Mutations in a nanobody directed at an ABM domain-containing protein

A helical lysine lies at the center of the site addressed on this target, an ABM domain-containing protein from a candidate division KSB1 bacterium. All three binding loops (CDRs) of the starting nanobody converge on it. The structures and the effects of each sequence change are inferred from computation, not measured.

Target sequence: MTILKLTVFIKPQKRTEFLQAMQSLILAAPPELGCLERAVYQRIDDENAYCCVQIWESQEKMAAHVNTDRFKALLGAIQVLGEKNELSQSVLYPLKAKAEIRP

Starting nanobody: QVQLVESGGGLVQAGGSLRLSCTASGRTFSIYGMAWFRQAPGKEREFLATVFFRSGSTYYMDSVKGRFTISRDKGKNTVYLQMDSLKPEDTAVYYCTAMLDGSYYYDYWGQGTQVTVSS

In silico complex, binder last:
């Protein structure tokens, strides 16, 4: 499984526009084949900091998603709405057969 | 490498219409999408609308939805903005911008065209 993470710091006066873009371009659209989970989180300590997380069954399907019109519209829009952004990916490794996640 | 030229700006009375156009030119390039932005004096640049060239999909901000229409001509590497029911608040410099294939960002910007709406 692969995690796609988009971290965004939005200009305060642009937050409403950003939320509209996220809803219209990502959350309202049906999930693509191979998308297992997606959510948008706001930092509790920074109302202008957001994290969009998607979990994909494979890197190939995640890479296909990143090249869609819808995803590129979102990234293009945040270029002007945000102060900075970071797009990253990670591979999920089970810690043990029972997914022990505690330290 | 890619240059964008806007045209169609000018002075118009409130309630009037204008059509802006913007053509991309340069060496070997392929447009993924084009967009319109504007900047009023003393304000930050505002996103208005985008169109993607392959699909024709469009996206509008609420401030202009229903009054402005974005369209493209793929063969001419040109984007249009039809502006109807213009208000004095629409007075701004209007910029076109382009995203090329293989990019995630609007990297190319025109010089802008002035639109002035008088009451």
């Amino acid at each position: 499984m692969t995690i796609l993470k988009l971290t965004v710091f939005i200009k305060p006066q642009k937050r409403t526009e950003f939320l509209q873009a996220m809803q219209s371009l990502i959350l309202a659209a049906p999930p693509e084949l191979g998308c297992l989970e997606r959510a948008v989180y706001q930092r509790i300590d920074d109302e202008n900091a957001y994290c969009c997380v998607q979990i994909w069954e494979s890197q190939e399907k995640m890479a296909a998603h990143v090249n869609t019109d819808r995803f590129k519209a979102l990234l293009g829009a945040i270029q002007v709405l945000g102060e900075k952004n970071e797009l990253s990916q990670s591979v999920l490794y089970p810690l043990k057969a029972k997914a022990e996640i505690r330290p | 490498q890619v240059q964008l030229v806007e045209s169609g700006g000018g002075l118009v009375q409130a309630g009037g219409s204008l059509r802006l156009s913007c053509t991309a030119s340069g060496r070997t390039f392929s447009i993924y999408g084009m967009a319109w932005f504007r900047q009023a004096p003393g304000k930050e640049r505002e996103f208005l609308a985008t169109v993607f060239f392959r699909s024709g999909s469009t996206y509008y901000m609420d401030s202009v939805k229903g009054r402005f229409t974005i369209s493209r001509d793929k063969g001419k590497n040109t984007v249009y903005l039809q502006m109807d029911s213009l208000k004095p608040e629409d007075t701004a410099v209007y910029y076109c911008t382009a995203m090329l294939d293989g990019s995630y960002y609007y990297d190319y910007w025109g010089q802008g065209t002035q639109v002035t709406v008088s009451s």

Numbering is sequential along each chain, not by an antibody scheme. Binder residues Y32, F52, M99, S103 and Y104 surround the target lysine, K72, while Y32, F52 and S55 also meet the target's D69. Every mutation is in the binder and is made on the baseline, the best design so far.

In simulations of the complex, the Y32E/M99R/Y104F variant is predicted to bind less favorably than the baseline. All three original side chains rest against target K72, and Y32 also hydrogen-bonds to target D69 and the N67 backbone. The variant has no reliable placement, so its contacts are unknown.

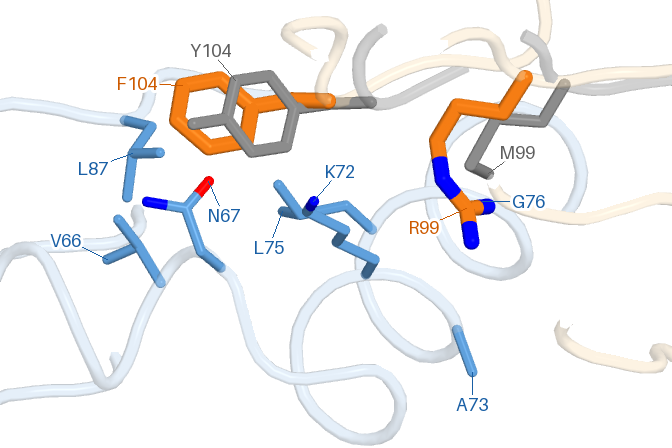
Y104F and M99R near target V66, K72 and L75, with old side chains gray, new ones orange and target residues blue. Only one of the repeated predictions is pictured each time, with dashes for its possible hydrogen bonds; only those that persist from model to model count as bonds in the text.

Here M99R and Y106F, both in CDR3, are examined. Predicted binding is diminished. M99 originally lies against target K72, and Y106 covers target G76 while its backbone hydrogen-bonds to Q79. Neither replacement can be positioned with confidence.

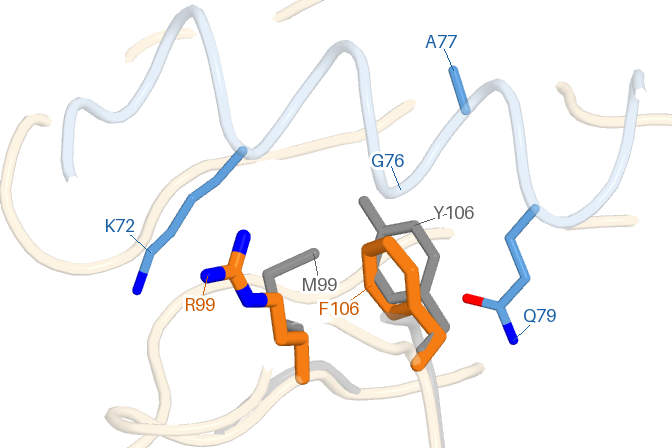
M99R and Y106F overlaid on the baseline pose, near target K72, G76 and Q79.

For M99R alone, the computed verdict is destabilizing for binding. No clear pose emerges, but a plausible cause is the positive charge introduced where neutral methionine touches target K72.

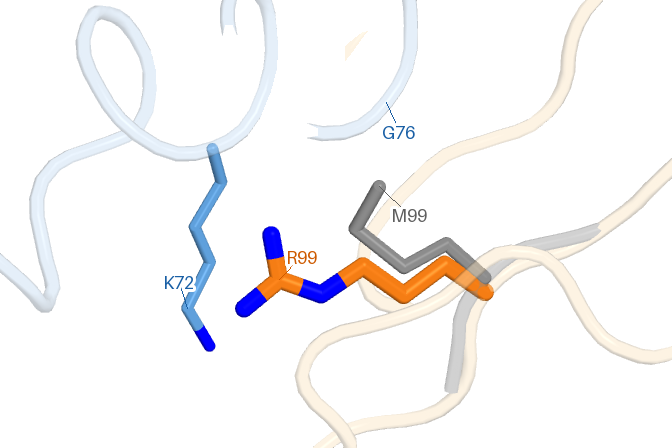
M99R overlaid on the baseline pose, beside target K72 and G76.

The Y32Q/Y104N/Y106S variant is computed to bind less favorably than the baseline. Three rings that lie against target K72, V66, L75 and G76 give way to smaller polar groups. The new arrangement is uncertain, though it probably buries less surface.

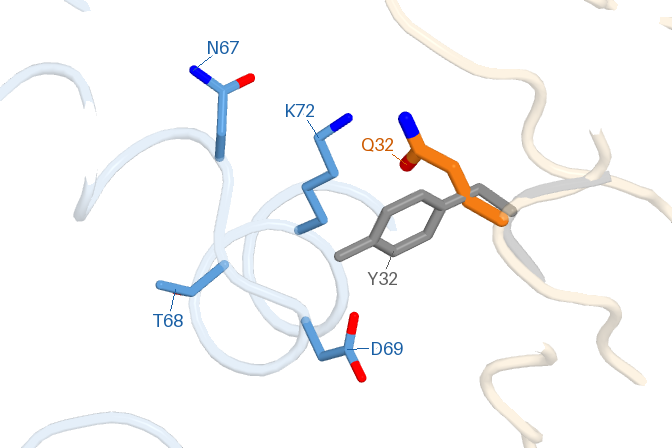
Y32Q overlaid on the baseline pose, near target N67, D69 and K72.

Y32F, Y59N and Y104V are examined together, and predicted binding is diminished. They remove the hydroxyl that reaches target D69, the CDR2 ring on target L25 and the CDR3 ring beside target V66 and L75. The pose is unresolved and the effects cannot be separated.

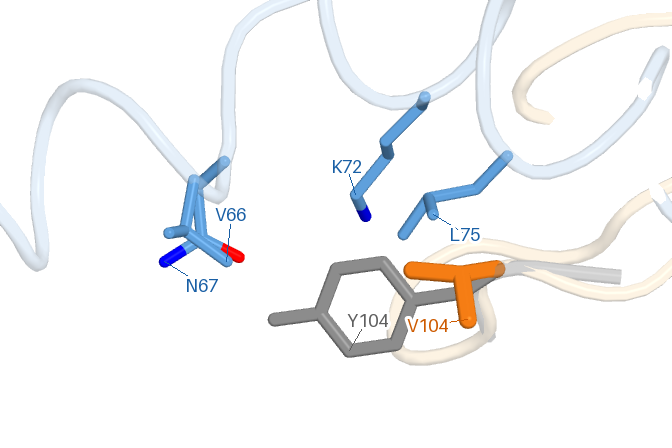
Y104V overlaid on the baseline pose, near target V66, K72 and L75.

For F52N/Y59W/Y105M, the predicted effect on binding is destabilizing. In the baseline, F52 of CDR2 spans target D69, K72 and A73, Y59 touches L25, and Y105 leans on Q79 and hydrogen-bonds to N85. No trustworthy model shows which contacts survive.

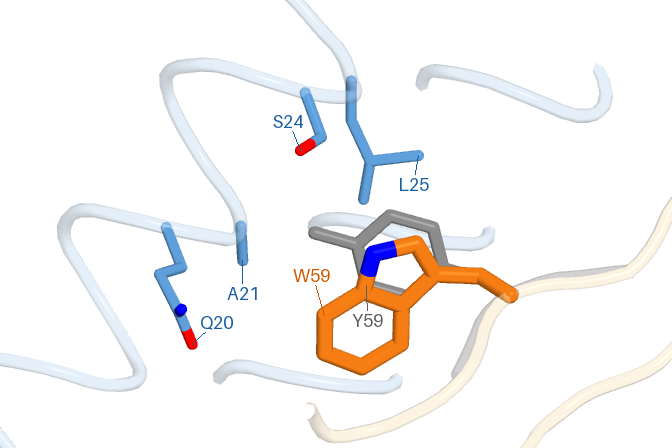
Y59W overlaid on the baseline pose, near target Q20, S24 and L25.

The Y32E/M99R variant is expected to bind less favorably than the baseline. Two neutral neighbors of target K72 become charged, and the tyrosine that bonds to target N67 and D69 is removed. Where the new side chains settle is unclear.

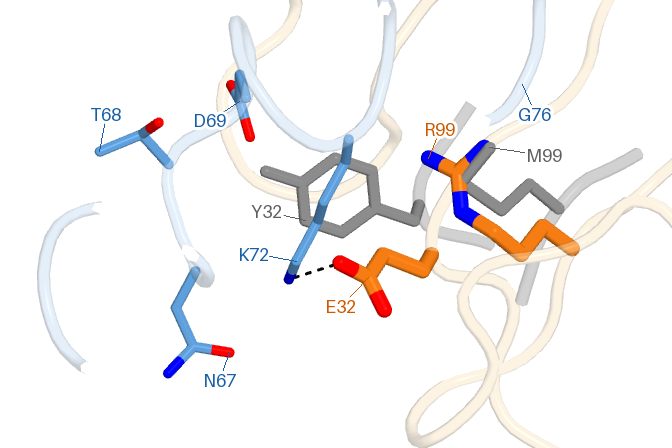
Y32E and M99R with target N67, D69, K72 and G76.

Here M99I, Y104V and Y105G are examined, and modelled binding is weakened. The original residues meet target V66, K72, L75, Q79 and N85. The variant's orientation is uncertain, but stripping two rings from CDR3 plausibly leaves that surface poorly covered.

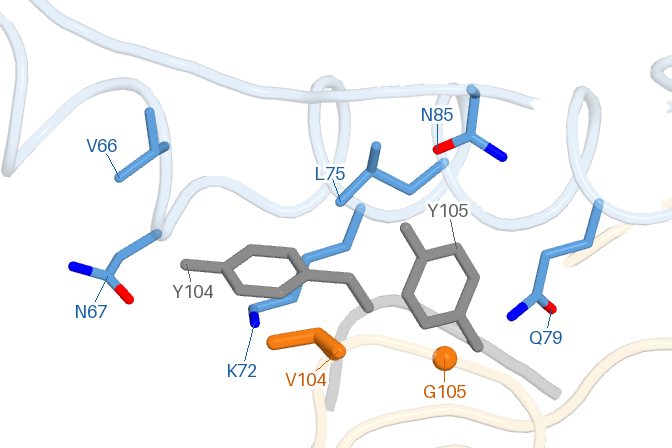
Y104V and Y105G with target V66, L75, Q79 and N85.

For F29S/S57N/Y106F, the computed verdict is stabilizing for binding, and this variant becomes the baseline. In CDR2, S57 only grazes target D69, whereas the longer N57 hydrogen-bonds to it. F106 keeps the contact with target G76 and the backbone bond to Q79, neither of which needs a hydroxyl. Position 29 makes no lasting contact before or after, and binder R45 and W109 now reach target V80. The new hydrogen bond may contribute, but no mutation is isolated.

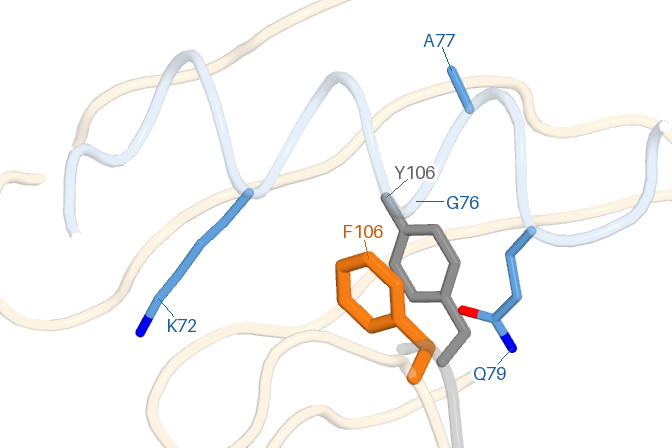
Y106F with target K72, G76, A77 and Q79.

The Y104F variant is predicted to bind far less favorably. In this baseline, Y104 nestles among target V66, K72 and L75 and hydrogen-bonds to N67. Removing only its hydroxyl leaves no dependable pose, suggesting that this group helps to seat CDR3.

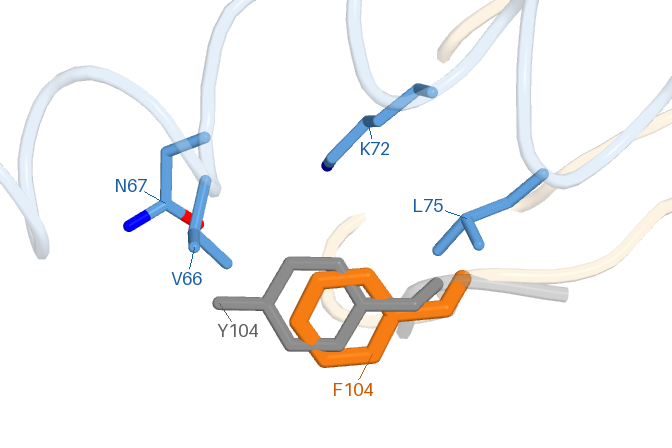
Y104F with target V66, N67, K72 and L75.

Here Y32K, in CDR1, is examined. Predicted binding is greatly diminished. Tyrosine hydrogen-bonds to target D69 and lies along K72, while the lysine cannot be reliably located. A positive charge near D69 is apparently not enough, perhaps because K72 repels it.

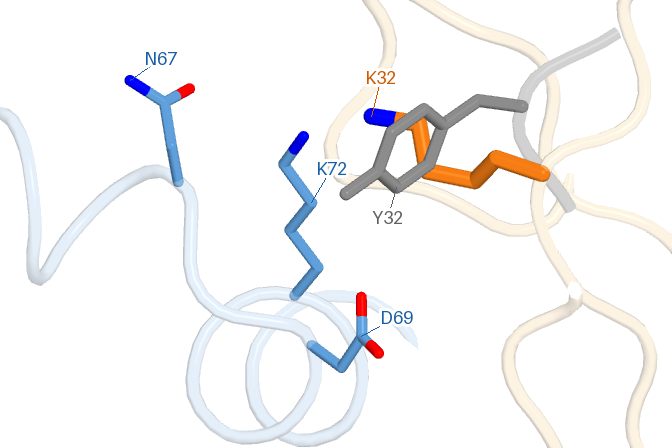
Y32K with target N67, D69 and K72.

The combination Y104F/Y105R/F106I is computed to be strongly destabilizing for binding. It removes the hydroxyl bonded to target N67 and the rings against target Q79 and G76, and yields no well-defined complex. Y104F alone is costly enough that little can be concluded about the other two.

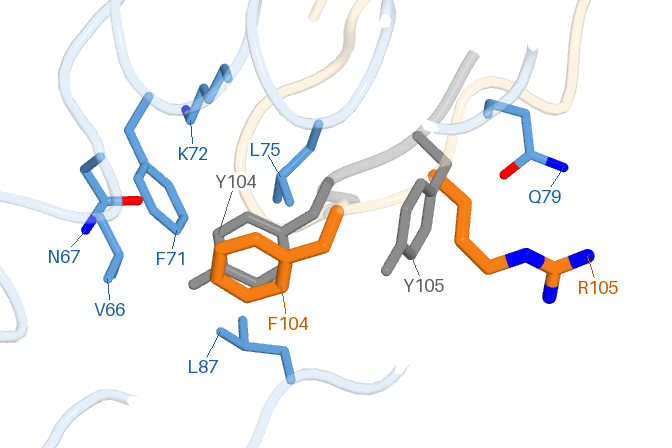
Y104F and Y105R with target V66, N67, L75 and Q79.

In simulations, the Y32E/Y104F variant is predicted to bind less favorably than the baseline. E32 forms a salt bridge with target K72 but gives up the hydrogen bond to D69, whose like charge sits close by. F104 still touches target V66 and L75 but loses N67 and K72, again suggesting a role for the hydroxyl.

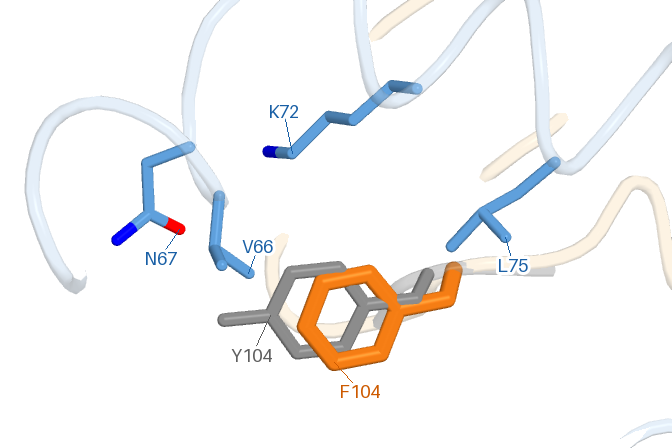
Y104F among target V66, N67, K72 and L75.

Here N57Y is examined. Predicted binding is enhanced, and the mutation joins the baseline. A hydrogen bond to target D69 is exchanged for a ring lying across D69 and R70, which suggests that covering this patch is worth more than that bond. Binder Y59 trades contact with target D69 for a hydrogen bond to S24. Binder Y32 and M61 gain packing against target D69 and E17, respectively, while binder E44 and T50 lose theirs against K14 and A73.

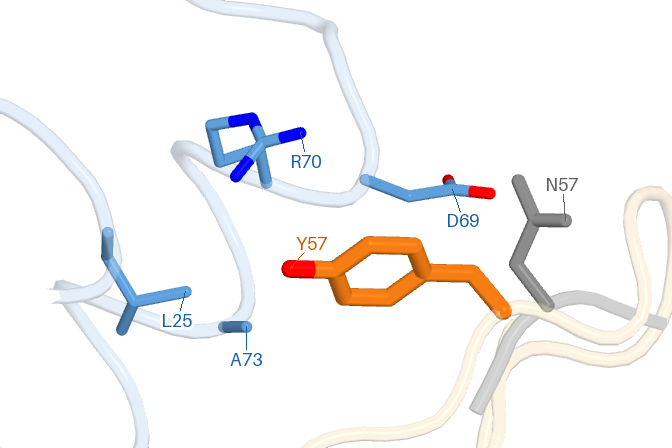
N57Y with target L25, D69, R70 and A73.

For Y32E/M99R on this baseline, the computed verdict is about neutral, and the pair is not kept. E32 replaces the hydrogen bond to target D69 with a salt bridge to K72, while R99 lies along K72 and bonds to its backbone. The same pair is unfavorable in the starting design, so the intervening mutations seem to make the interface more tolerant.

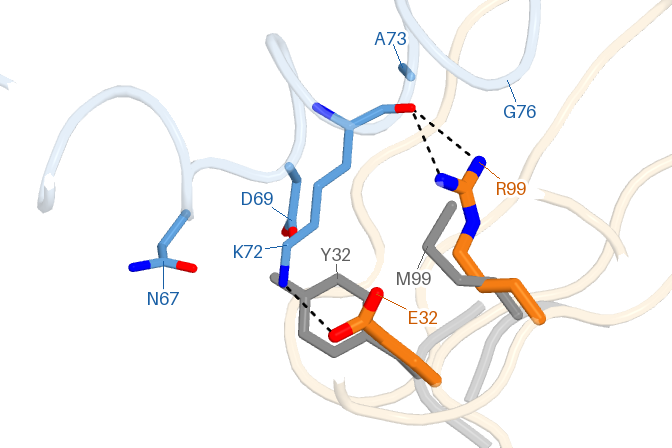
Y32E and M99R with target D69, K72, A73 and G76.

The single Y32E variant is computed to bind about as favorably as the baseline and is not carried forward. Its salt bridge with target K72 may be offset by the lost hydrogen bond to D69 and by repulsion between the two carboxylates.

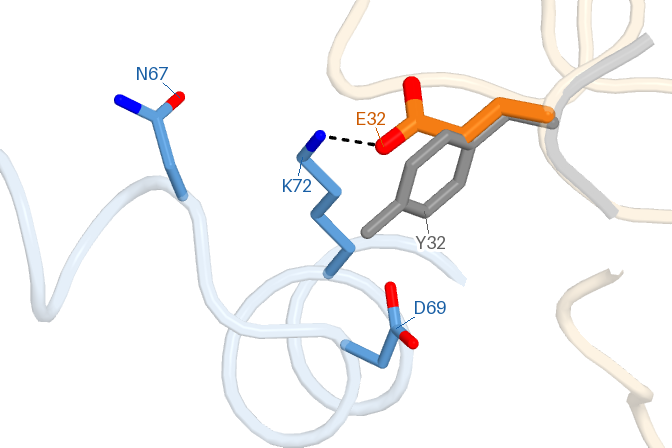
Y32E with target N67, D69 and K72.

F52V, S55M and G102L are examined together, and predicted binding is greatly diminished. The ring over target D69, K72 and A73 is removed, as is the serine hydroxyl bonded to D69. G102 has no persistent target contact, though leucine could restrict the shape of CDR3. With no credible pose, the cause remains open.

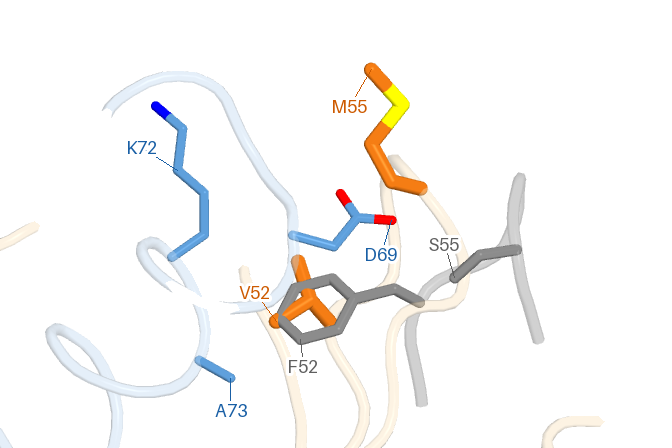
F52V and S55M with target D69, K72 and A73.

For Y32R/Y57F, the predicted effect on binding is stabilizing, and both mutations enter the baseline. R32 forms a salt bridge with target D69 and hydrogen-bonds to the side chain and backbone of N67, while staying against K72 despite their like charges. Its guanidinium group can bridge several acceptors, which may distinguish it from lysine. F57 keeps target D69 and R70 and adds the nonpolar L25 and A73, which suit a ring without a hydroxyl. Binder Y105 gains target L75, and binder Y59 loses its bond to S24. Either mutation or both may be responsible.

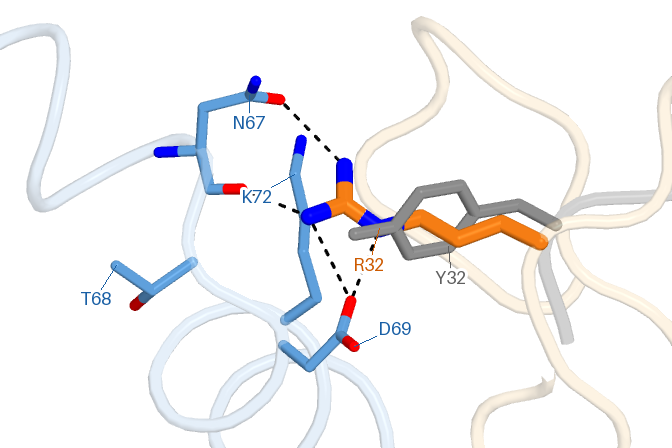
Y32R with target N67, T68, D69 and K72.

The S55T/F57Y/Y105N variant is predicted to bind far less favorably than the baseline. T55 preserves the bond to target D69, but Y57 withdraws from L25 and A73, and N105 exchanges packing against L75 and Q79 for a hydrogen bond to Q79. Binder F47 loses target G76, and binder D62 and F106 lose hydrogen bonds to target Q20 and Q79. Contacts gained by binder E44, Y59 and W109 apparently do not compensate.

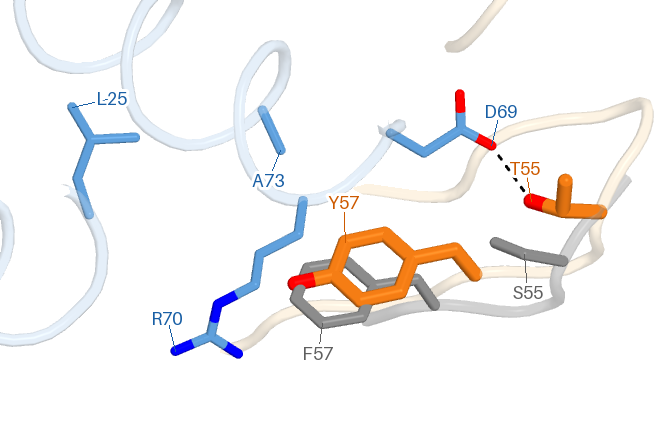
F57Y and S55T with target L25, D69, R70 and A73.

The best design overall carries F29S, Y32R, S57F and Y106F. It is predicted to bind far better than the starting nanobody, and its interface is modelled with confidence.

Final nanobody: QVQLVESGGGLVQAGGSLRLSCTASGRTSSIRGMAWFRQAPGKEREFLATVFFRSGFTYYMDSVKGRFTISRDKGKNTVYLQMDSLKPEDTAVYYCTAMLDGSYYFDYWGQGTQVTVSS

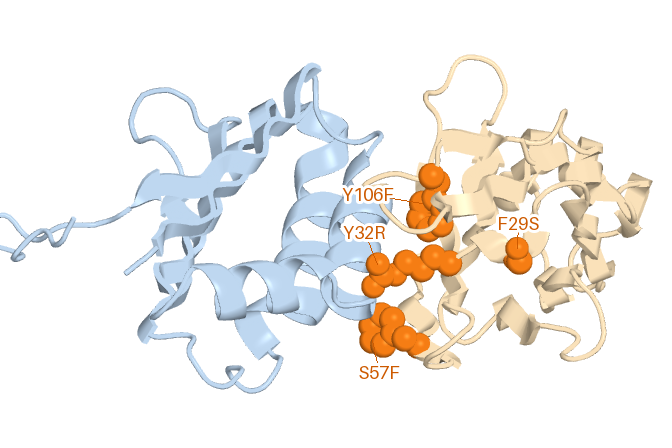
The final complex, with the target pale blue, the binder pale orange and side chains that differ from the start as orange spheres.

The predictions favor a binder that offers hydrogen-bond donors to target N67 and D69 and covers the neighboring helical surface with aromatic rings. Arginine at binder position 32 and serine at 55 supply the donors. F52 and M99 flank target K72, and a ring at 57 covers target D69 and R70, with phenylalanine also reaching L25 and A73. In CDR3, the favored set is tyrosine at 104 and 105 and a ring at 106, lying over target L75, G76 and Q79. Binder Y59 and framework residues, including F37, E44, F47 and D62, extend the interface.

The predictions argue against lysine at 32 and against removing the Y104 hydroxyl, although its bond to target N67 is absent from the final model. Arginine at 99 is unfavorable or at best tolerated. Nonaromatic replacements at 52 and 104 to 106 are also best avoided, with the caution that they appear only in combination with other mutations.